# Design review of a minibinder against Dasania acylphosphatase

The starting design was an 86-residue minibinder that laid its second helix across a helix and the neighbouring strands of acylphosphatase from Dasania. All structures and effects on binding described here were computed, not measured.

Target sequence: MAEQLSTLHGFVSGKVQGVWFRAFTQQQALAANVCGWAKNLSDGRVEFMLSGAADDLLAVCKALHQGPEHARVDRVDVETLAYKELSGFQIR

Starting design: SLVIETFDDLVEAVKRAFARGDYLQAQLAILSQEKRIPSKESNIETMKRILRERLKKVKDKNNKRAVRAMLKEVDELEKEWRKKNQ

Structure prediction before any mutation:
Amino acid sequence: MAEQLSTLHGFVSGKVQGVWFRAFTQQQALAANVCGWAKNLSDGRVEFMLSGAADDLLAVCKALHQGPEHARVDRVDVETLAYKELSGFQIR
Amino acid sequence: SLVIETFDDLVEAVKRAFARGDYLQAQLAILSQEKRIPSKESNIETMKRILRERLKKVKDKNNKRAVRAMLKEVDELEKEWRKKNQ
Repeated sequence: MAEQLSTLHGFVSGKVQGVWFRAFTQQQALAANVCGWAKNLSDGRVEFMLSGAADDLLAVCKALHQGPEHARVDRVDVETLAYKELSGFQIR
Repeated sequence: SLVIETFDDLVEAVKRAFARGDYLQAQLAILSQEKRIPSKESNIETMKRILRERLKKVKDKNNKRAVRAMLKEVDELEKEWRKKNQ
């Protein structure tokens, strides 16, 4: 079946900075052929952008709800956007 | 974007996503519920009813698969709720 491409914009809340969350996100995204970026915000959240096939995006988001070992993920807020082709995965 | 804080917010987010034909957003909304397991069985049954009714309406094969996956996620939420309330 043809893969539906999409872009997700979202925010992760909890104990998510200083716990390698952005590196974790990059690892998950690259493993799933998802491109984008993750950025620490001054309010303590991690903001992210993810672009790829719908099933791959869902897999990454499921991993974000879990988070890396030392994180406490309280919520992941995400919305779909029109597909934007991005390259690589940047930690910002 | 819709911030999901309550089960009623989740129901509204799913309804909005279905109205837009955005089944990925609906799947993402359901996925966010892991940390907010419903406190009563009626919340779970309300979501199941909405999903079952949508499944009857959707014609696209990929969208049917998305709604079936959402029902599976809600079933997992129900199992967790029953485990905590035994």

Binder Leu24, Gln27, Leu28 and Leu31 covered a largely nonpolar patch around target Leu58, Cys61 and Val78. Binder Gln25 hydrogen-bonded to the backbone of target Val78 and Thr80, and binder Asp22 also bonded to Thr80. At the margins, binder Arg65 formed a salt bridge with target Asp55, while binder Arg36 lay near the like charge of target Arg75.

1. L24A shortened a helix 2 leucine that rested against target Ala54, Leu58 and Thr80. The mutant ranked far worse than the starting design. It could not be placed reliably on the target, probably because a methyl group cannot fill the space between the target's helix and strand.

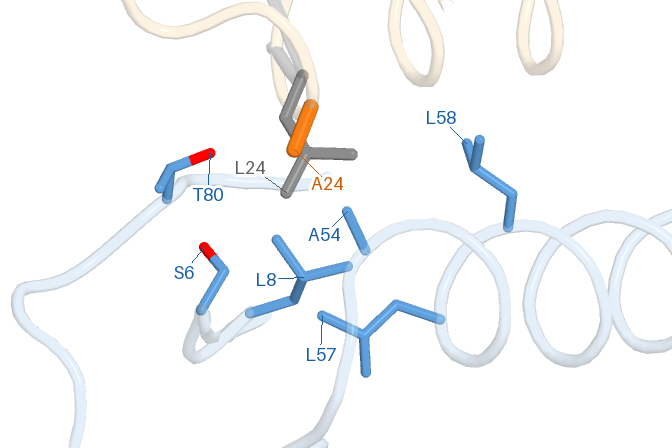
L24A is shown near target Ala54, Leu58 and Thr80, with the old side chain gray, the new one orange and target residues blue. Here and below, any dashes link polar atoms that lie close in one sampled model; the discussion ignores those that don't recur across predictions.

2. I4D changed a loop residue that grazed target Arg75, and Q27V a helix 2 residue lying against target Leu58. Together they ranked far worse. Asp4 found no lasting partner, Val27 still met Leu58, and binder Leu24 lost target Ala54. Valine's poor fit to helices may have contributed, but neither substitution was tested alone.

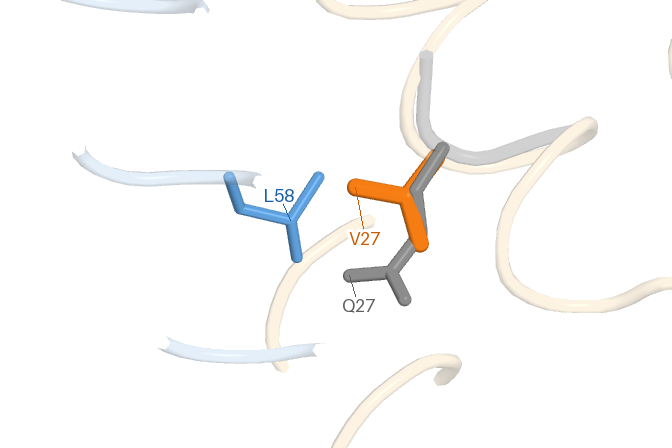
Q27V is shown beside target Leu58.

3. I4V trimmed the same loop residue near target Arg75, while L28F enlarged a leucine seated among target Leu8, Leu58, Cys61 and Val78. This pair ranked far worse. Val4 made a backbone hydrogen bond to Arg75, and Phe28 added target Leu57 and Thr80 to the leucine's contacts, which may reflect crowding more than improved fit.

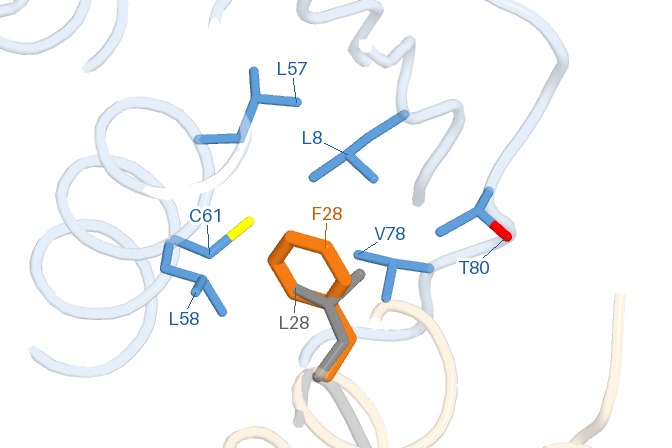
L28F is shown among target Leu8, Leu57, Leu58, Cys61, Val78 and Thr80.

4. L24A, at the contact with target Ala54, Leu58 and Thr80, was combined with L31R, which replaced a leucine touching target Cys61, Lys62 and His65. The result ranked far worse, and no dependable binding mode emerged. L24A had done as much alone, so the arginine's effect remained unknown.

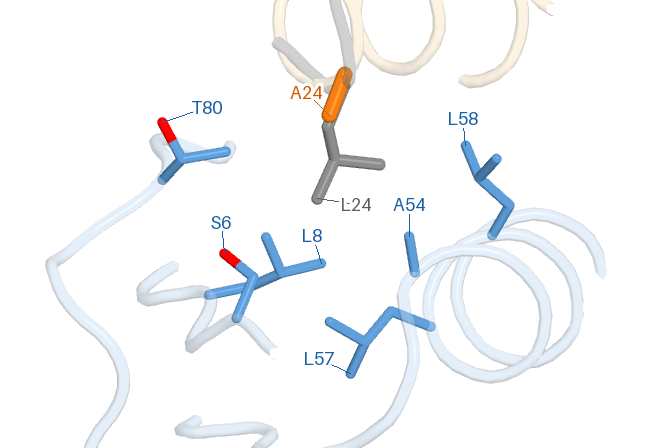
L24A is overlaid on the earlier design's pose, near target Ala54, Leu58 and Thr80.

5. L24D put an acid where leucine met target Ala54, Leu58 and Thr80, and R65H replaced the helix 4 partner of target Asp55. The mutant ranked far worse. Its placement was uncertain, and either burying a charge or giving up the salt bridge could account for that.

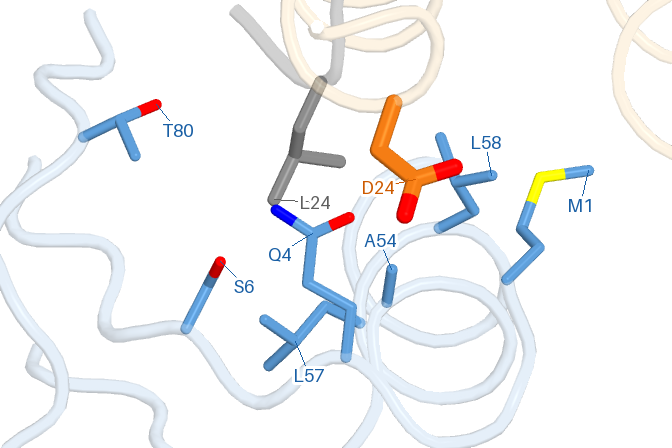
L24D is shown with target residues including Ala54, Leu58 and Thr80.

6. L28F alone replaced the leucine facing target Leu8, Leu58, Cys61 and Val78. It ranked far worse, even without I4V. The ring additionally reached target Leu57, and binder Leu31 and Ser32 gained hydrogen bonds to target His65 and Val76. However, target Thr80 lost its hydrogen bond with binder Asp22 and its contact with binder Leu24, suggesting that the bulky ring shifted the helix.

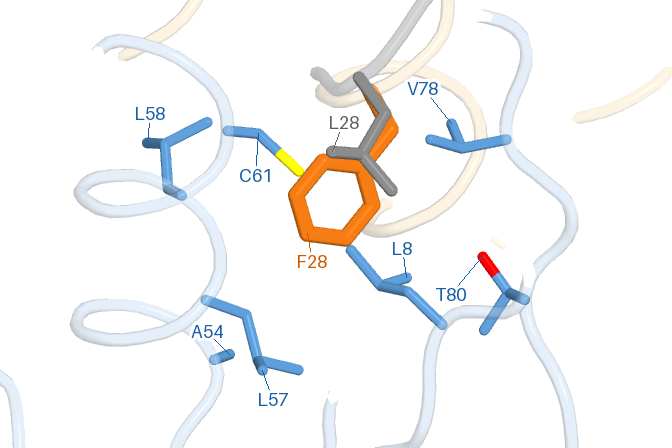
L28F is shown near target Leu8, Leu57, Leu58, Cys61 and Val78.

7. Q25M removed the amide that bonded to the backbone of target Val78 and Thr80, and L28K replaced the leucine amid target Leu8, Leu58, Cys61 and Val78. The combination ranked far worse, with no convincing docked arrangement. Methionine cannot reproduce those bonds and lysine brings charge into a nonpolar site, so both were plausible causes.

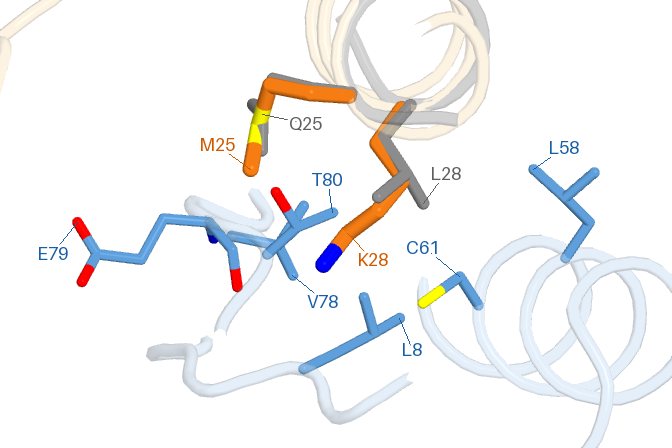
L28K and Q25M are overlaid on the earlier design's pose, near target Leu8, Leu58, Cys61, Val78 and Thr80.

8. L24Y placed an aromatic ring at the contact with target Ala54, Leu58 and Thr80. It ranked worse. Tyr24 kept Ala54 and Leu58 but not Thr80, and binder Asp22 and Gln25 lost their hydrogen bonds to the target strand. Tyrosine apparently supplied some of the packing that alanine lacked but was too large to let its neighbours settle.

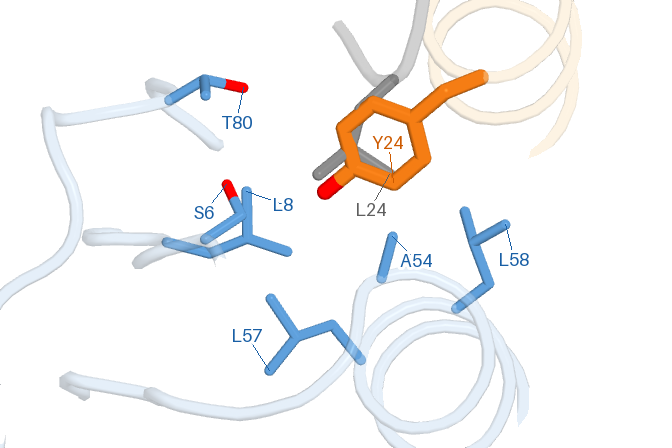
L24Y is shown near target Ala54, Leu58 and Thr80.

9. K48R exchanged one basic residue for another at a helix 3 position with no persistent target contact. The mutant ranked better and became the running best, so K48R was carried forward. Arg48 did not engage the target either, leaving the gain unexplained by contacts.

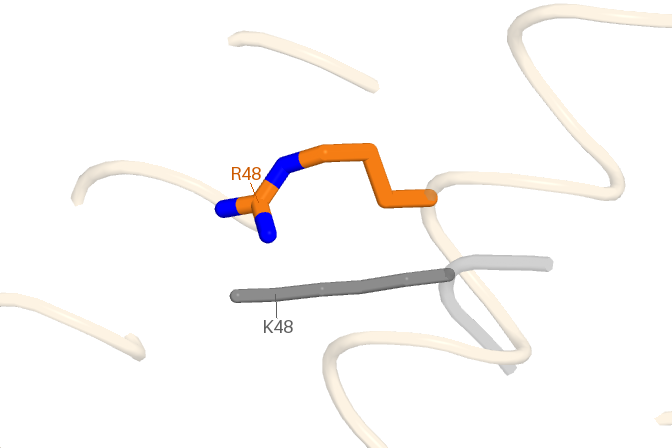
K48R is shown with no target residue close enough to draw.

10. L28M gave a more flexible side chain to the site lined by target Leu8, Leu58, Cys61 and Val78. It ranked worse than the running best. Met28 kept those partners, but binder Leu24 and Gln27 lost target Leu58, with Leu24 now touching target Leu8. Leucine's branched shape seemed to matter as well as its nonpolar character.

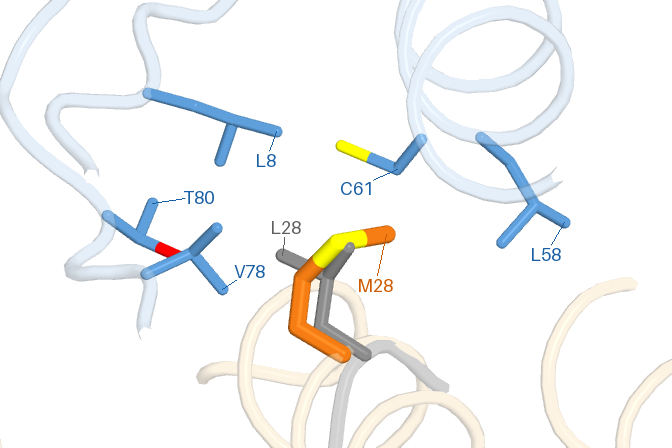
L28M is shown among target Leu8, Leu58, Cys61 and Val78.

11. S32H enlarged a helix 2 serine that skimmed target His65 and Val76, and N62L replaced a helix 4 asparagine then resting on target Gln4. The pair ranked worse. His32 lay against target Cys61 and Val76, Leu62 met target Met1, and binder Leu31 lost target His65. Histidine may have crowded its neighbour, though its effect was not isolated.

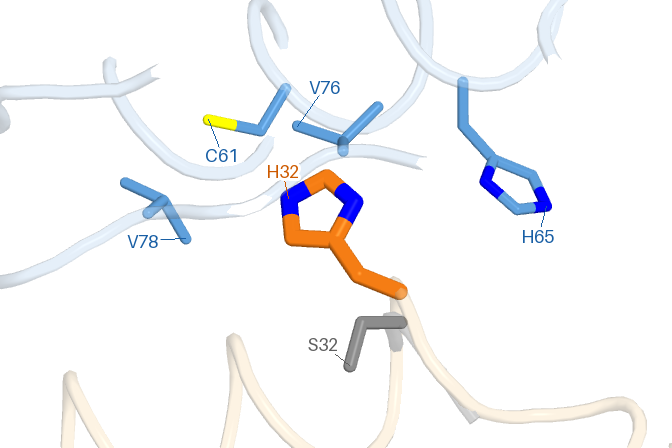
S32H is shown with target Cys61, His65, Val76 and Val78.

12. L24Y added bulk beside target Ala54, Leu58 and Thr80, while L28A removed it beside target Leu8, Leu58, Cys61 and Val78. This mutant ranked far worse and had no well-defined position on the target. A larger residue at one site apparently could not make up for a hollow at the other.

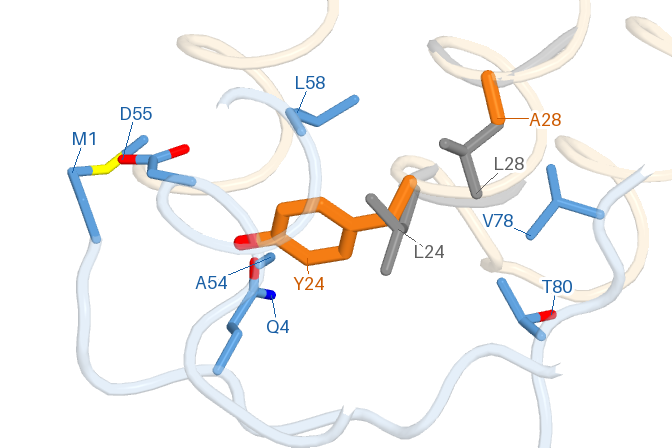
L24Y and L28A are overlaid on the earlier design's pose, near target Ala54, Leu58, Val78 and Thr80.

13. L24Q made the residue facing target Ala54, Leu58 and Thr80 polar, and N63E changed a helix 4 residue that brushed target Gln4. The two ranked far worse, yielding no trustworthy complex. A polar amide in leucine's place was the likelier cause, although Glu63 could not be excluded.

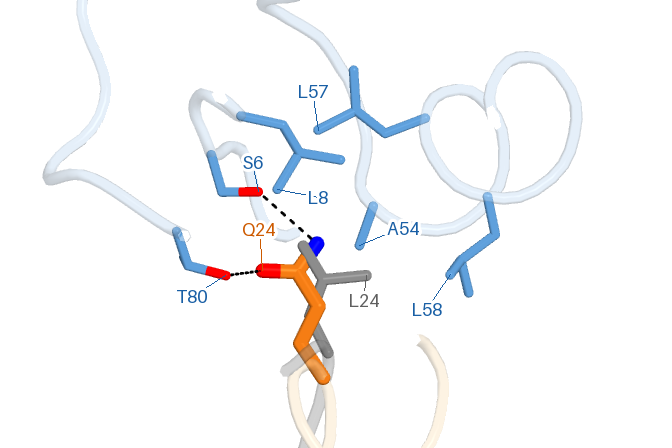
L24Q is shown near target Ala54, Leu58 and Thr80.

14. A29L in helix 2 and E41K in helix 3 altered residues without stable target contacts. The mutant ranked better, and both substitutions joined K48R in the running best. Neither new residue engaged the target, but binder Lys35 gained a hydrogen bond to the backbone of target Val73, and binder Arg36 a salt bridge with target Asp77. One or both substitutions may have adjusted how the end of helix 2 sat.

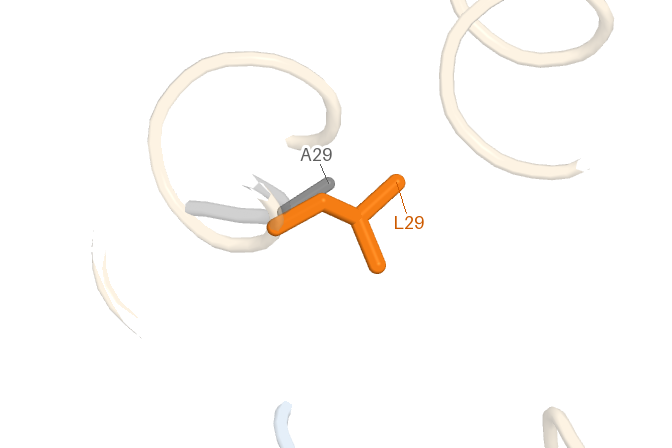
A29L is shown with no target residue within drawing range.

15. L2F enlarged a loop residue near the binder's amino terminus that had no regular target partner. The ranking was essentially unchanged, and the running best stood. Phe2 also stayed out of the interface, which probably explains the tolerance.

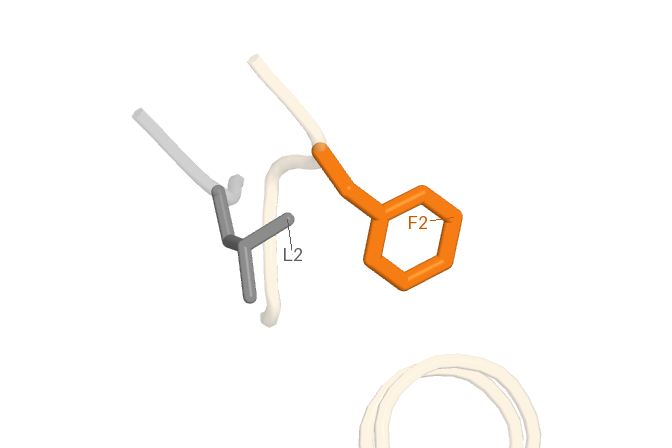
L2F is shown without any nearby target residue.

16. D22S replaced the loop aspartate that touched and hydrogen-bonded to target Thr80. It ranked far worse. Ser22 kept a hydrogen bond but not the packing, and binder Lys35 and Arg36 lost their bonds to target Val73 and Asp77. Aspartate's size or charge may have helped position helix 2, which begins close by.

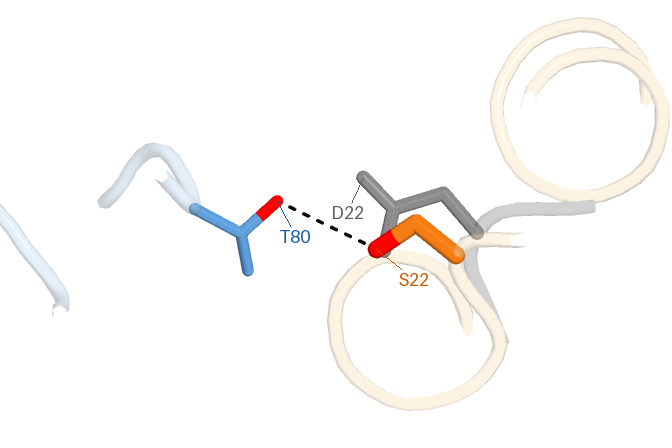
D22S is shown beside target Thr80.

17. S1K changed the terminal serine that grazed target Glu79, and S32T the serine lightly touching target His65 and Val76. The mutant ranked about level with the running best and was not kept. Lys1 remained peripheral, Thr32 settled against Val76, and binder Gln33 bonded to that residue's backbone. These gains perhaps offset the lost links from binder Lys35, Arg36 and Glu73 to target Val73, Asp77 and Lys62, respectively.

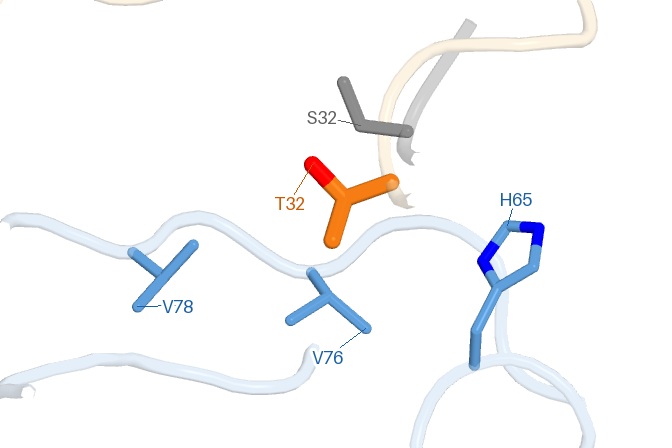
S32T is shown with target His65, Val76 and Val78.

18. N62E added a charge where the helix 4 asparagine now lay against target Met1. It ranked about the same and was not carried forward. Glu62 only brushed target Met1 and Ala2, suggesting that this terminal contact counted for little.

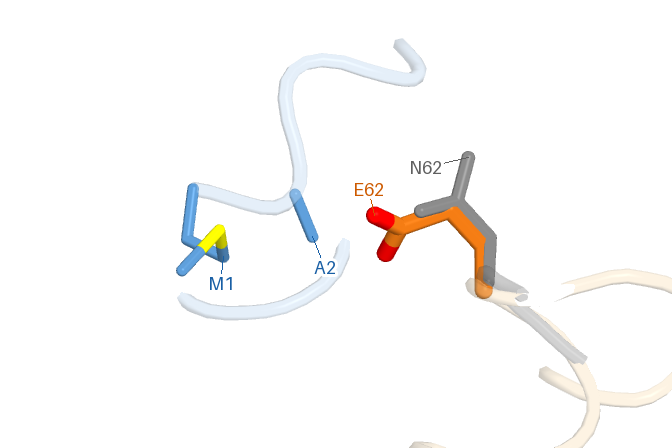
N62E is shown near target Met1 and Ala2.

19. R54E reversed a charge on helix 3, at a position lacking any sustained target contact. The mutant ranked worse. Glu54 likewise had no target partner, yet binder Lys35 and Arg36 lost their bonds to target Val73 and Asp77. The effect was presumably indirect, through the binder's fold or overall charge.

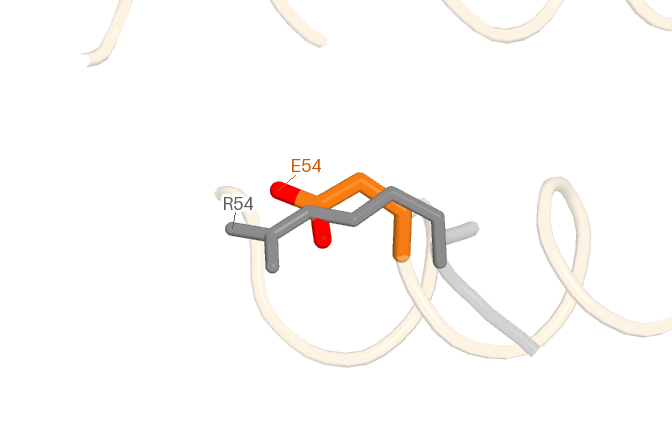
R54E is shown with no target residue near enough to appear.

The overall best was mutant 14, carrying A29L, E41K and K48R. It ranked far better than the starting design, and its interface was predicted with confidence.

Final design: SLVIETFDDLVEAVKRAFARGDYLQAQLLILSQEKRIPSKKSNIETMRRILRERLKKVKDKNNKRAVRAMLKEVDELEKEWRKKNQ

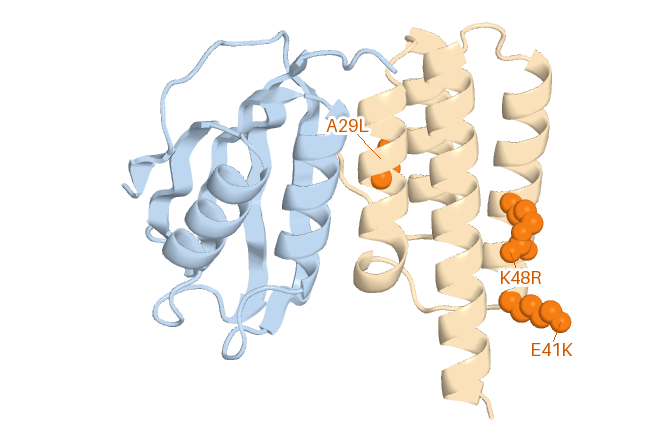
The final complex is shown with the target pale blue, the binder pale orange and the side chains of A29L, E41K and K48R as orange spheres.

The predictions favored leucine at binder positions 24 and 28, covering target Leu8, Ala54, Leu58, Cys61, Val78 and Thr80. Every mutant that changed either ranked worse or far worse. Aspartate was preferred over serine at position 22. The best design also kept binder Gln25 bonded to the target strand, Gln27 and Leu31 against the target helix, and Arg65 paired with target Asp55, although these were only changed alongside other residues.

At the rim, the favored design linked binder Lys35, Arg36 and Glu73 to target Val73, Asp77 and Lys62, though one mutant traded those links for others without penalty. The gains came from outside the contact surface, with Arg48 and the pair Leu29 and Lys41. The predictions argued against shrinking position 24, placing aromatic or polar residues at 24 or 28, using methionine at 28, or making position 54 acidic.